An antibody Fv against a VapC family toxin from Atopobiaceae

The surface covered by this antibody was built from separate stretches of the target, a VapC family toxin of a type II toxin-antitoxin system. A helix ending in a pair of aromatic residues lay at the center, with the end of another helix on one side and the histidine-bearing C-terminal tail on the other. All structures and binding effects described here came from computer modelling, and none was measured.

Target sequence: MRLLADTNVLLDYLLRRPGYGEDIRDLFVMDFYGDAELWASAKSFTDVFFVARKAIGSQAAQKNIRALLERLHVVAIDGDDVRAAADACWPDFEDCLIARAAEKVKAGYIVTRDKAGFSRADIPALTPRELLEEVSSKTGHHYAEVTW

Starting Fv: VH: EVQLQESGPSLVKPSQTLSLTCSVTGDSVTNGAWSWIRKFPGNKLEYMGYIAGSGSTDYHPSLKSRISITRDTSKNQHYLQLSSVTTEDTATYYCANRRPEYWGEGTLVTVSA VL: DIVLTQSPATLSVTPGDSVSLSCRASQSIKNLLHWYQQKSHESPRLLIKYAKTLESGIPSRFSGSGSGTDFTLSINSVETEDFGMYFCQQATTLLFTFGGGTKLEIK

The predicted pose of the binder on its target:
Amino acid sequence: MRLLADTNVLLDYLLRRPGYGEDIRDLFVMDFYGDAELWASAKSFTDVFFVARKAIGSQAAQKNIRALLERLHVVAIDGDDVRAAADACWPDFEDCLIARAAEKVKAGYIVTRDKAGFSRADIPALTPRELLEEVSSKTGHHYAEVTW
Amino acid sequence: EVQLQESGPSLVKPSQTLSLTCSVTGDSVTNGAWSWIRKFPGNKLEYMGYIAGSGSTDYHPSLKSRISITRDTSKNQHYLQLSSVTTEDTATYYCANRRPEYWGEGTLVTVSA
Amino acid sequence: DIVLTQSPATLSVTPGDSVSLSCRASQSIKNLLHWYQQKSHESPRLLIKYAKTLESGIPSRFSGSGSGTDFTLSINSVETEDFGMYFCQQATTLLFTFGGGTKLEIK
Repeated sequence: MRLLADTNVLLDYLLRRPGYGEDIRDLFVMDFYGDAELWASAKSFTDVFFVARKAIGSQAAQKNIRALLERLHVVAIDGDDVRAAADACWPDFEDCLIARAAEKVKAGYIVTRDKAGFSRADIPALTPRELLEEVSSKTGHHYAEVTW
Repeated sequence: EVQLQESGPSLVKPSQTLSLTCSVTGDSVTNGAWSWIRKFPGNKLEYMGYIAGSGSTDYHPSLKSRISITRDTSKNQHYLQLSSVTTEDTATYYCANRRPEYWGEGTLVTVSA
Repeated sequence: DIVLTQSPATLSVTPGDSVSLSCRASQSIKNLLHWYQQKSHESPRLLIKYAKTLESGIPSRFSGSGSGTDFTLSINSVETEDFGMYFCQQATTLLFTFGGGTKLEIK
């Protein structure tokens, strides 16, 4: 099953935000076990760099993005996606692009801290914790408390 | 059903590089992690390392200087290379998936002058 | 480094006996322990995951118990096909480690 992570999920992991980073780390354990496949939009990485540069500097932000790319797949955003988002008139333009990215990779879920931003998406949105519970109940596998 | 099969030489001389191939059917080598495990004479198992679905690798600390795990997604294979072998590397080598829940048949590799 | 110590090293039994195999971890691994069986000239087979959960297709005479540092694999009424090696494995790190094994042999 494919999962499309929104920009803030990537930032929570990269910046090691307390409480959020642990749930995201467990999503990577799901990927290790082949129970889910993590994807992100290429557009998200420009936003990730912009925000992370302010917190940890350009060199560290670049290094952490390279490390993050080793753990997930990336889907392109093209001109047709931008036109469709402009026509859809969602309250948040980026959330619409994330939803389109999820459709393009046939994701089962969008992973986000803010499900309300995706209320108009055809693909359901779950928080990292909700997703871990959903997948764990289906597979019988445990992802928490694994370190690497 | 997932099946794994090891192939490669059964005899390697000291100081050479041991190279093994794992052929996978019934699943993709890009789906989760794929690993190499060896069983020494005396029945001791050692987890050598893995390659994740993204291509990221991690290795047993004692092997890091001489091990490489790679893959070819078009052939659905992953590979072990272990350089500078000694007689202490004589073992049965298994490829496996994730937990692991599926193991190859294993291949005995003897390192001998 | 997480060390798994299995005991006894060898267990000689008659078919029909009930047996228990021990695995002790050097630190808490909570329930992240798996059990494998390996018969002669075969590859390892997963029996039990997460200390207690029987893998699909494994006979109900196998069971697992324990958490933290002390784990037990039990075989209720050993059958002739059960003889072989038994290994425990920790999964609290993604570079797994195995116990030294217990050989179950016919008396």

Residues marked HC or LC belong to the antibody's heavy or light chain, numbered sequentially along each chain, and unmarked residues belong to the target. Each step was made on, and compared with, the best design up to that point, called the parent.

In the starting model, Phe32 was surrounded by HC Ala33, HC Tyr50, LC Leu94 and LC Phe96, while HC Arg98 and HC Arg99 lay against Tyr33. CDR-H2 reached Glu70 and Arg71, and the light chain followed the tail from His141 to Trp148.

Step 1. HC S54Y + HC R99W + LC T92V ranked higher than the starting design. In CDR-H2, HC Ser54 had touched Arg71 and hydrogen-bonded to the Glu70 backbone. The tyrosine gave up that bond but stretched along Arg71, Leu72 and His73. In CDR-H3, HC Trp99 kept the arginine's packing against Tyr33 and His141, though not its hydrogen bond to the histidine. LC Val92 preserved the threonine's bonds to Thr147, which used the antibody's main chain. Broader aromatic packing plausibly outweighed the lost polar contacts, but no single change could be credited. All three were carried forward.

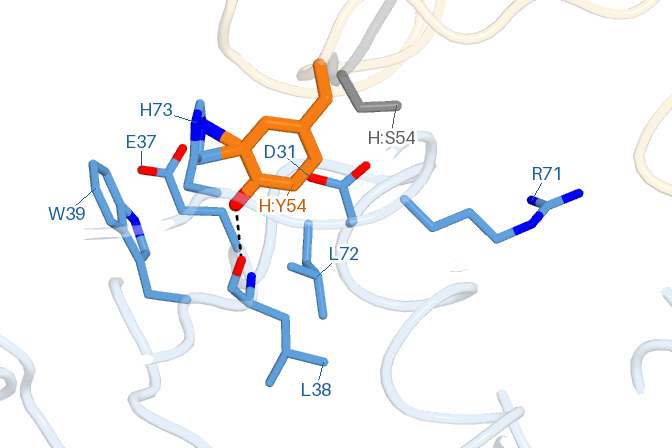
HC S54Y beside Arg71, Leu72 and His73, with the old side chain in gray, the new one in orange and target residues in blue. Throughout, dashed lines are the polar contacts of just the one model drawn; the text goes by what most predictions agree on, which may be fewer bonds.

Step 2. The predicted effect of HC S56V was positive. The serine in CDR-H2 had only grazed Glu70, and the valine lightly touched both Glu70 and Arg71. So small a difference explained little, although a branched, nonpolar side chain may suit the aliphatic stems of these residues and favors an extended backbone. This design became the parent.

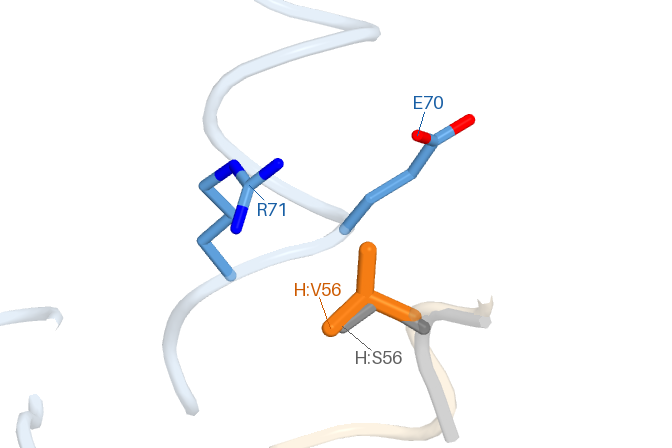
HC S56V next to Glu70 and Arg71.

Step 3. HC E101D was predicted to be tolerated, leaving the rank about the same. Neither acid made a lasting contact with the target from this CDR-H3 position, and the only loss was the packing of HC Arg98 on Gly34. The parent was retained.

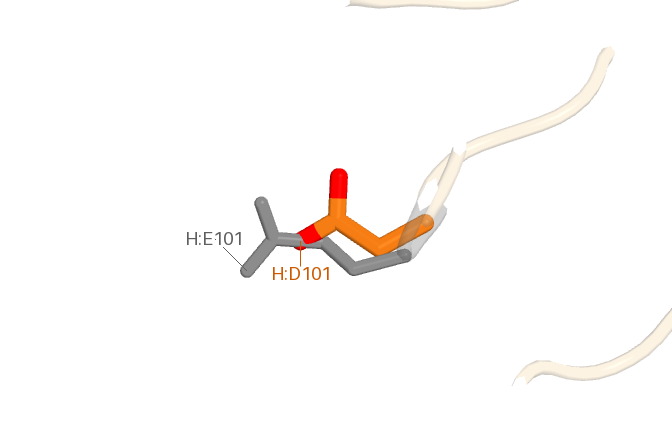
HC E101D, with no target residue near enough to be drawn.

Step 4. HC A52S + HC R98K + LC K52S ranked about level with the parent. HC Arg98 had lain across Phe32, Tyr33 and Gly34 and bonded to the Tyr33 backbone, whereas the lysine kept only the packing on Tyr33. HC Ser52 picked up a contact with Phe32, and LC position 52 stayed clear of the target. Elsewhere, HC Tyr54 gained a bond to the Arg71 backbone, while LC Phe96 lost its packing on Phe32. Gains and losses may have cancelled, and nothing was kept.

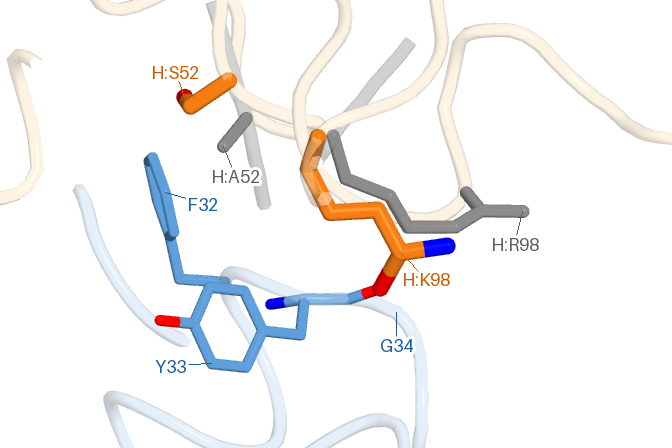
HC R98K and HC A52S near Phe32, Tyr33 and Gly34.

Step 5. HC Y50V was predicted to be severely damaging. The CDR-H2 tyrosine had packed against Phe32, and with valine in its place the complex could not be modelled reliably. A short side chain probably left one wall of the pocket around Phe32 open. The change was dropped.

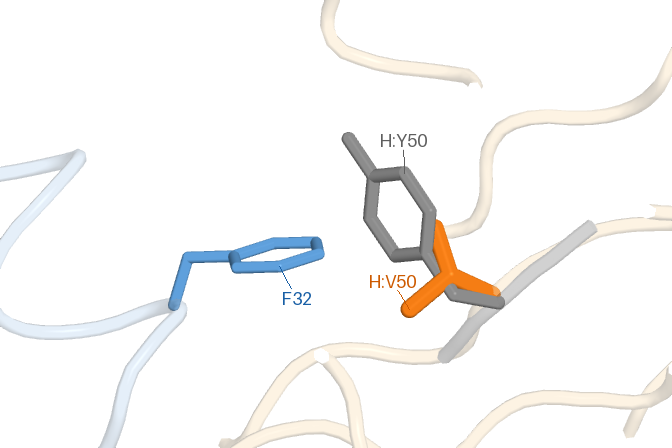
HC Y50V near Phe32, with the variant laid onto the parent's pose.

Step 6. HC Y50R + HC Y54D + LC Y50V ranked far lower and was discarded. No trustworthy pose emerged, so only the old contacts could be read. HC Tyr50 had met Phe32, HC Tyr54 had covered Glu70, Leu72 and His73, and LC Tyr50 had packed on His141 and His142 while bonding to the latter's backbone. Each part of the site thus lost an aromatic partner, and an aspartate near Glu70 may have added repulsion. The individual costs could not be separated.

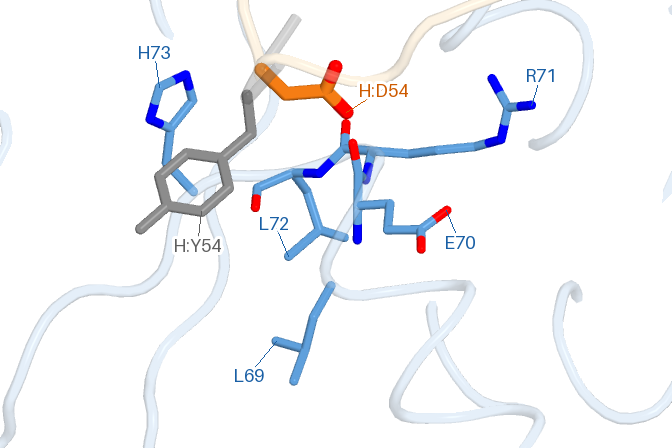
HC Y54D near Glu70, Leu72 and His73, with the variant laid onto the parent's pose.

Step 7. For HC Y50F, the predicted effect was negative, though milder than with valine. The phenylalanine still packed on Phe32 and even reached Trp148. Since the tyrosine hydroxyl had made no bond to the target, the contacts did not account for the drop. It may have helped position the ring within the Fv. Tyrosine stayed.

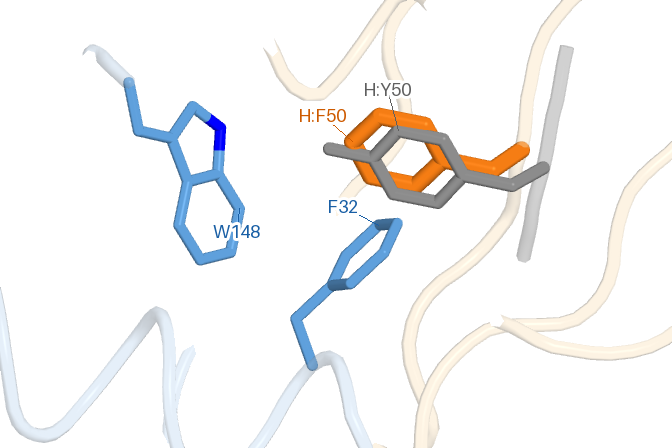
HC Y50F with Phe32 and Trp148.

Step 8. LC N31R ranked lower than the parent. The CDR-L1 asparagine had brushed His142, whereas the arginine found no stable partner. A long, flexible side chain perhaps fitted this edge of the site less well, though the lost contact was faint. The change was not adopted.

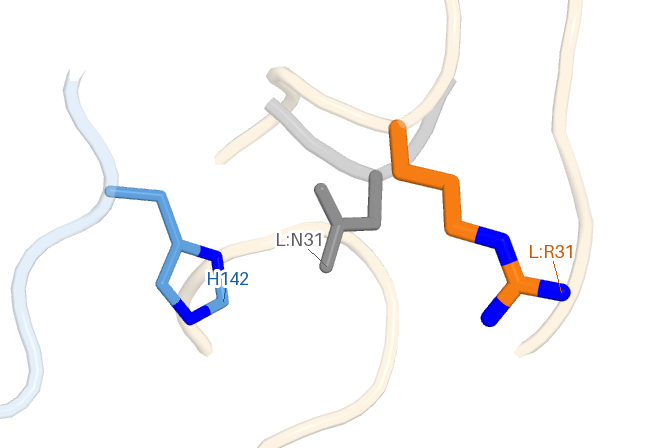
LC N31R near His142.

Step 9. HC G32P + HC Y50T + LC N31R had a strongly negative predicted effect. HC Gly32, in CDR-H1, had sat close to Asp31, Phe32 and Gly34, but the proline stayed near Gly34 alone. The adjacent HC Ala33 lost both its packing and its main-chain bond with Phe32, HC Thr50 made no steady contact, and HC Arg98 released the Tyr33 backbone. LC Arg31 now formed a salt bridge with Glu145, and HC Asn31 bonded to Asp31. These gains apparently could not replace the hold on the central aromatics, and the parent stood.

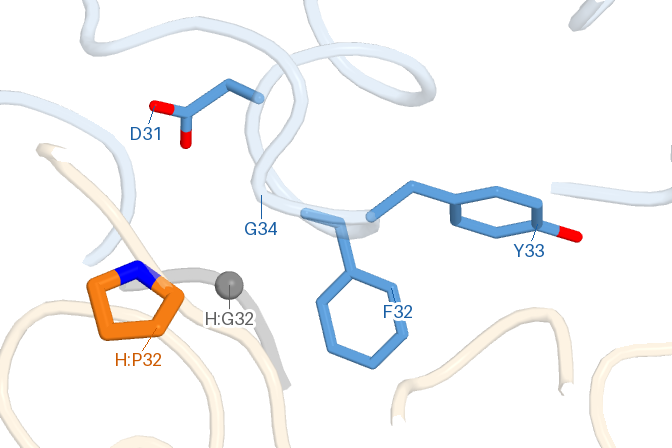
HC G32P beside Asp31, Phe32, Tyr33 and Gly34.

Step 10. LC T93I was predicted to be highly damaging. Threonine and isoleucine alike made only glancing contact with Thr147 from CDR-L3. HC Arg98 shifted off Phe32 and Gly34 into a salt bridge with Asp35, and other polar contacts appeared along the tail. None of this clearly explained so large a fall, though the threonine may have helped shape its loop. It was retained.

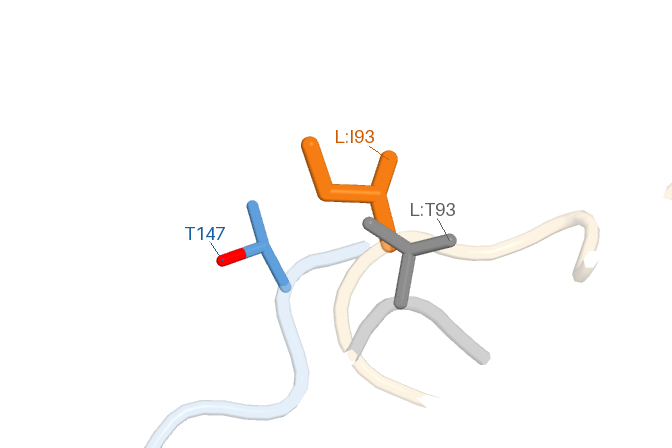
LC T93I next to Thr147.

Step 11. The pair HC V29I + HC D58N ranked lower and was set aside. Neither position, in CDR-H1 and CDR-H2 respectively, engaged the target before or after. HC Arg98 lost its packing on Phe32 and HC Val56 settled against Glu70, so any cost was probably indirect.

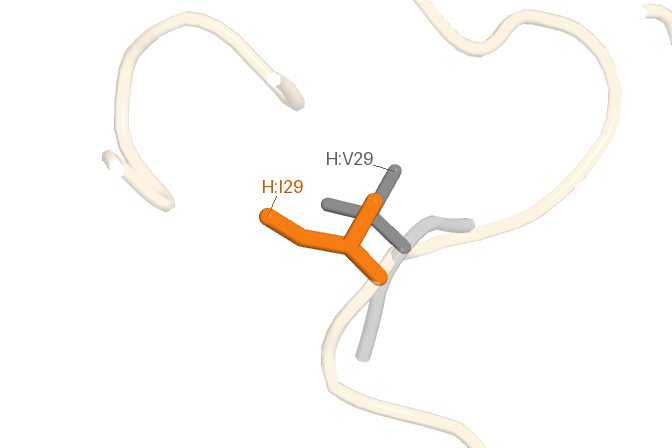
HC V29I, with no target residue close enough to be shown.

Step 12. With HC G32I + LC K49Y + LC Y50T, the rank fell far below the parent's, and the pose became too uncertain to interpret. Isoleucine put bulk where glycine had approached Asp31, Phe32 and Gly34. Threonine removed the CDR-L2 ring that had lain on His141 and His142, while the neighboring framework residue, LC Lys49, had only skimmed His141. Crowding at the helix and lost packing on the tail were both plausible causes. None of the changes was kept.

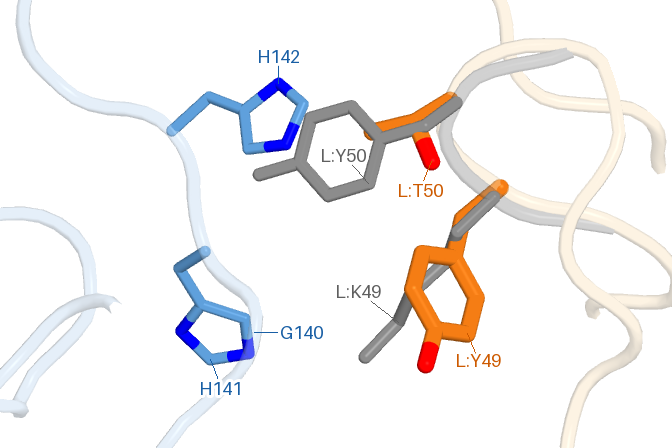
LC Y50T and LC K49Y near Gly140, His141 and His142, with the variant laid onto the parent's pose.

Step 13. LC F96Y had a large negative predicted effect. The CDR-L3 phenylalanine had packed on Phe32, but the tyrosine made only marginal contact with Phe32 and Tyr33. New contacts from HC Asn31 to Gly34 and HC Ala52 to Phe32 did not compensate. The added hydroxyl probably found too little room, or no partner, in this nonpolar pocket. The parent was unchanged.

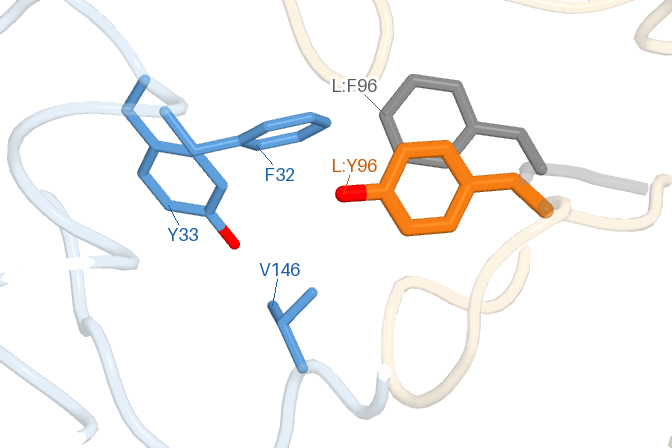
LC F96Y among Phe32, Tyr33 and Val146.

Step 14. HC G55T + LC A91L was predicted to be advantageous. HC Gly55 had scarcely reached Glu70, but the threonine formed a main-chain hydrogen bond with it. HC Val56 gained a similar bond along with packing on Glu70, and HC Ala52 met Phe32. In CDR-L3, LC Leu91 touched Tyr33 and Val146 only lightly, as the alanine had. HC Arg98 again lost its packing on Phe32, suggesting that this contact was dispensable. Closer backbone pairing by CDR-H2 was a likely source of the gain, although neither change was tested alone. Both were kept.

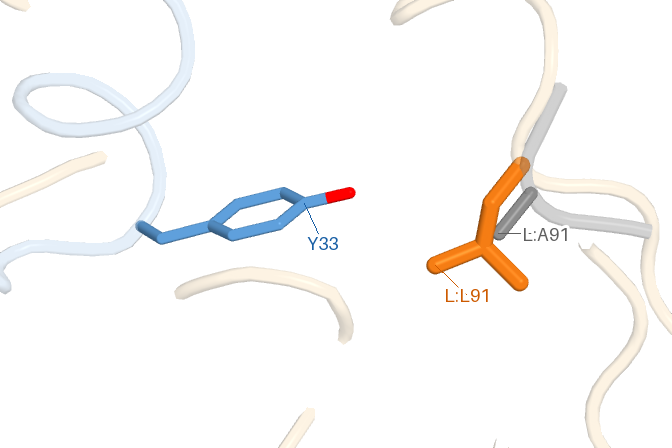
LC A91L beside Tyr33.

The design from step 14 was the best overall. Carrying HC S54Y + HC G55T + HC S56V + HC R99W + LC A91L + LC T92V, it ranked far higher than the start and had a confidently modelled interface.

Final Fv: VH: EVQLQESGPSLVKPSQTLSLTCSVTGDSVTNGAWSWIRKFPGNKLEYMGYIAGYTVTDYHPSLKSRISITRDTSKNQHYLQLSSVTTEDTATYYCANRWPEYWGEGTLVTVSA VL: DIVLTQSPATLSVTPGDSVSLSCRASQSIKNLLHWYQQKSHESPRLLIKYAKTLESGIPSRFSGSGSGTDFTLSINSVETEDFGMYFCQQLVTLLFTFGGGTKLEIK

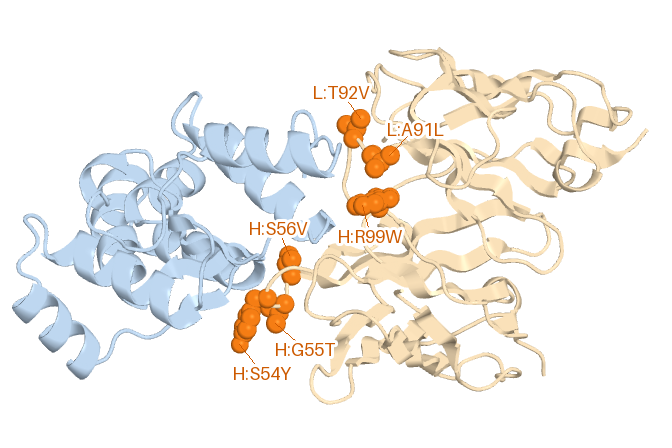
The final complex, with the target in pale blue, the antibody in pale orange and the side chains that differ from the start as orange spheres.

For this target, the predictions favored above all a snug enclosure of Phe32, with tyrosine at HC 50, phenylalanine at LC 96, leucine at LC 94 and the main-chain bond from HC Ala33. Beside it, the best design placed HC Arg98 on Tyr33 and HC Trp99 against Tyr33 and His141. Along Glu70 to His73, the preferred arrangement was an aromatic at HC 54 followed by the beta-branched HC Thr55 and HC Val56, all pairing with the Glu70 backbone. The tail was held by LC Tyr50 on the histidines, LC Lys30 at Glu145 and the LC Val92 main chain at Thr147, although the LC 50 and LC 92 changes were only tried in combination and LC Lys30 was never varied.

The predictions argued against replacing HC Tyr50, even with phenylalanine, adding a hydroxyl at LC 96, or putting isoleucine at LC 93 or arginine at LC 31. With less certainty, they also favored keeping glycine at HC 32. New salt bridges at the rim did not rescue the designs in which they appeared.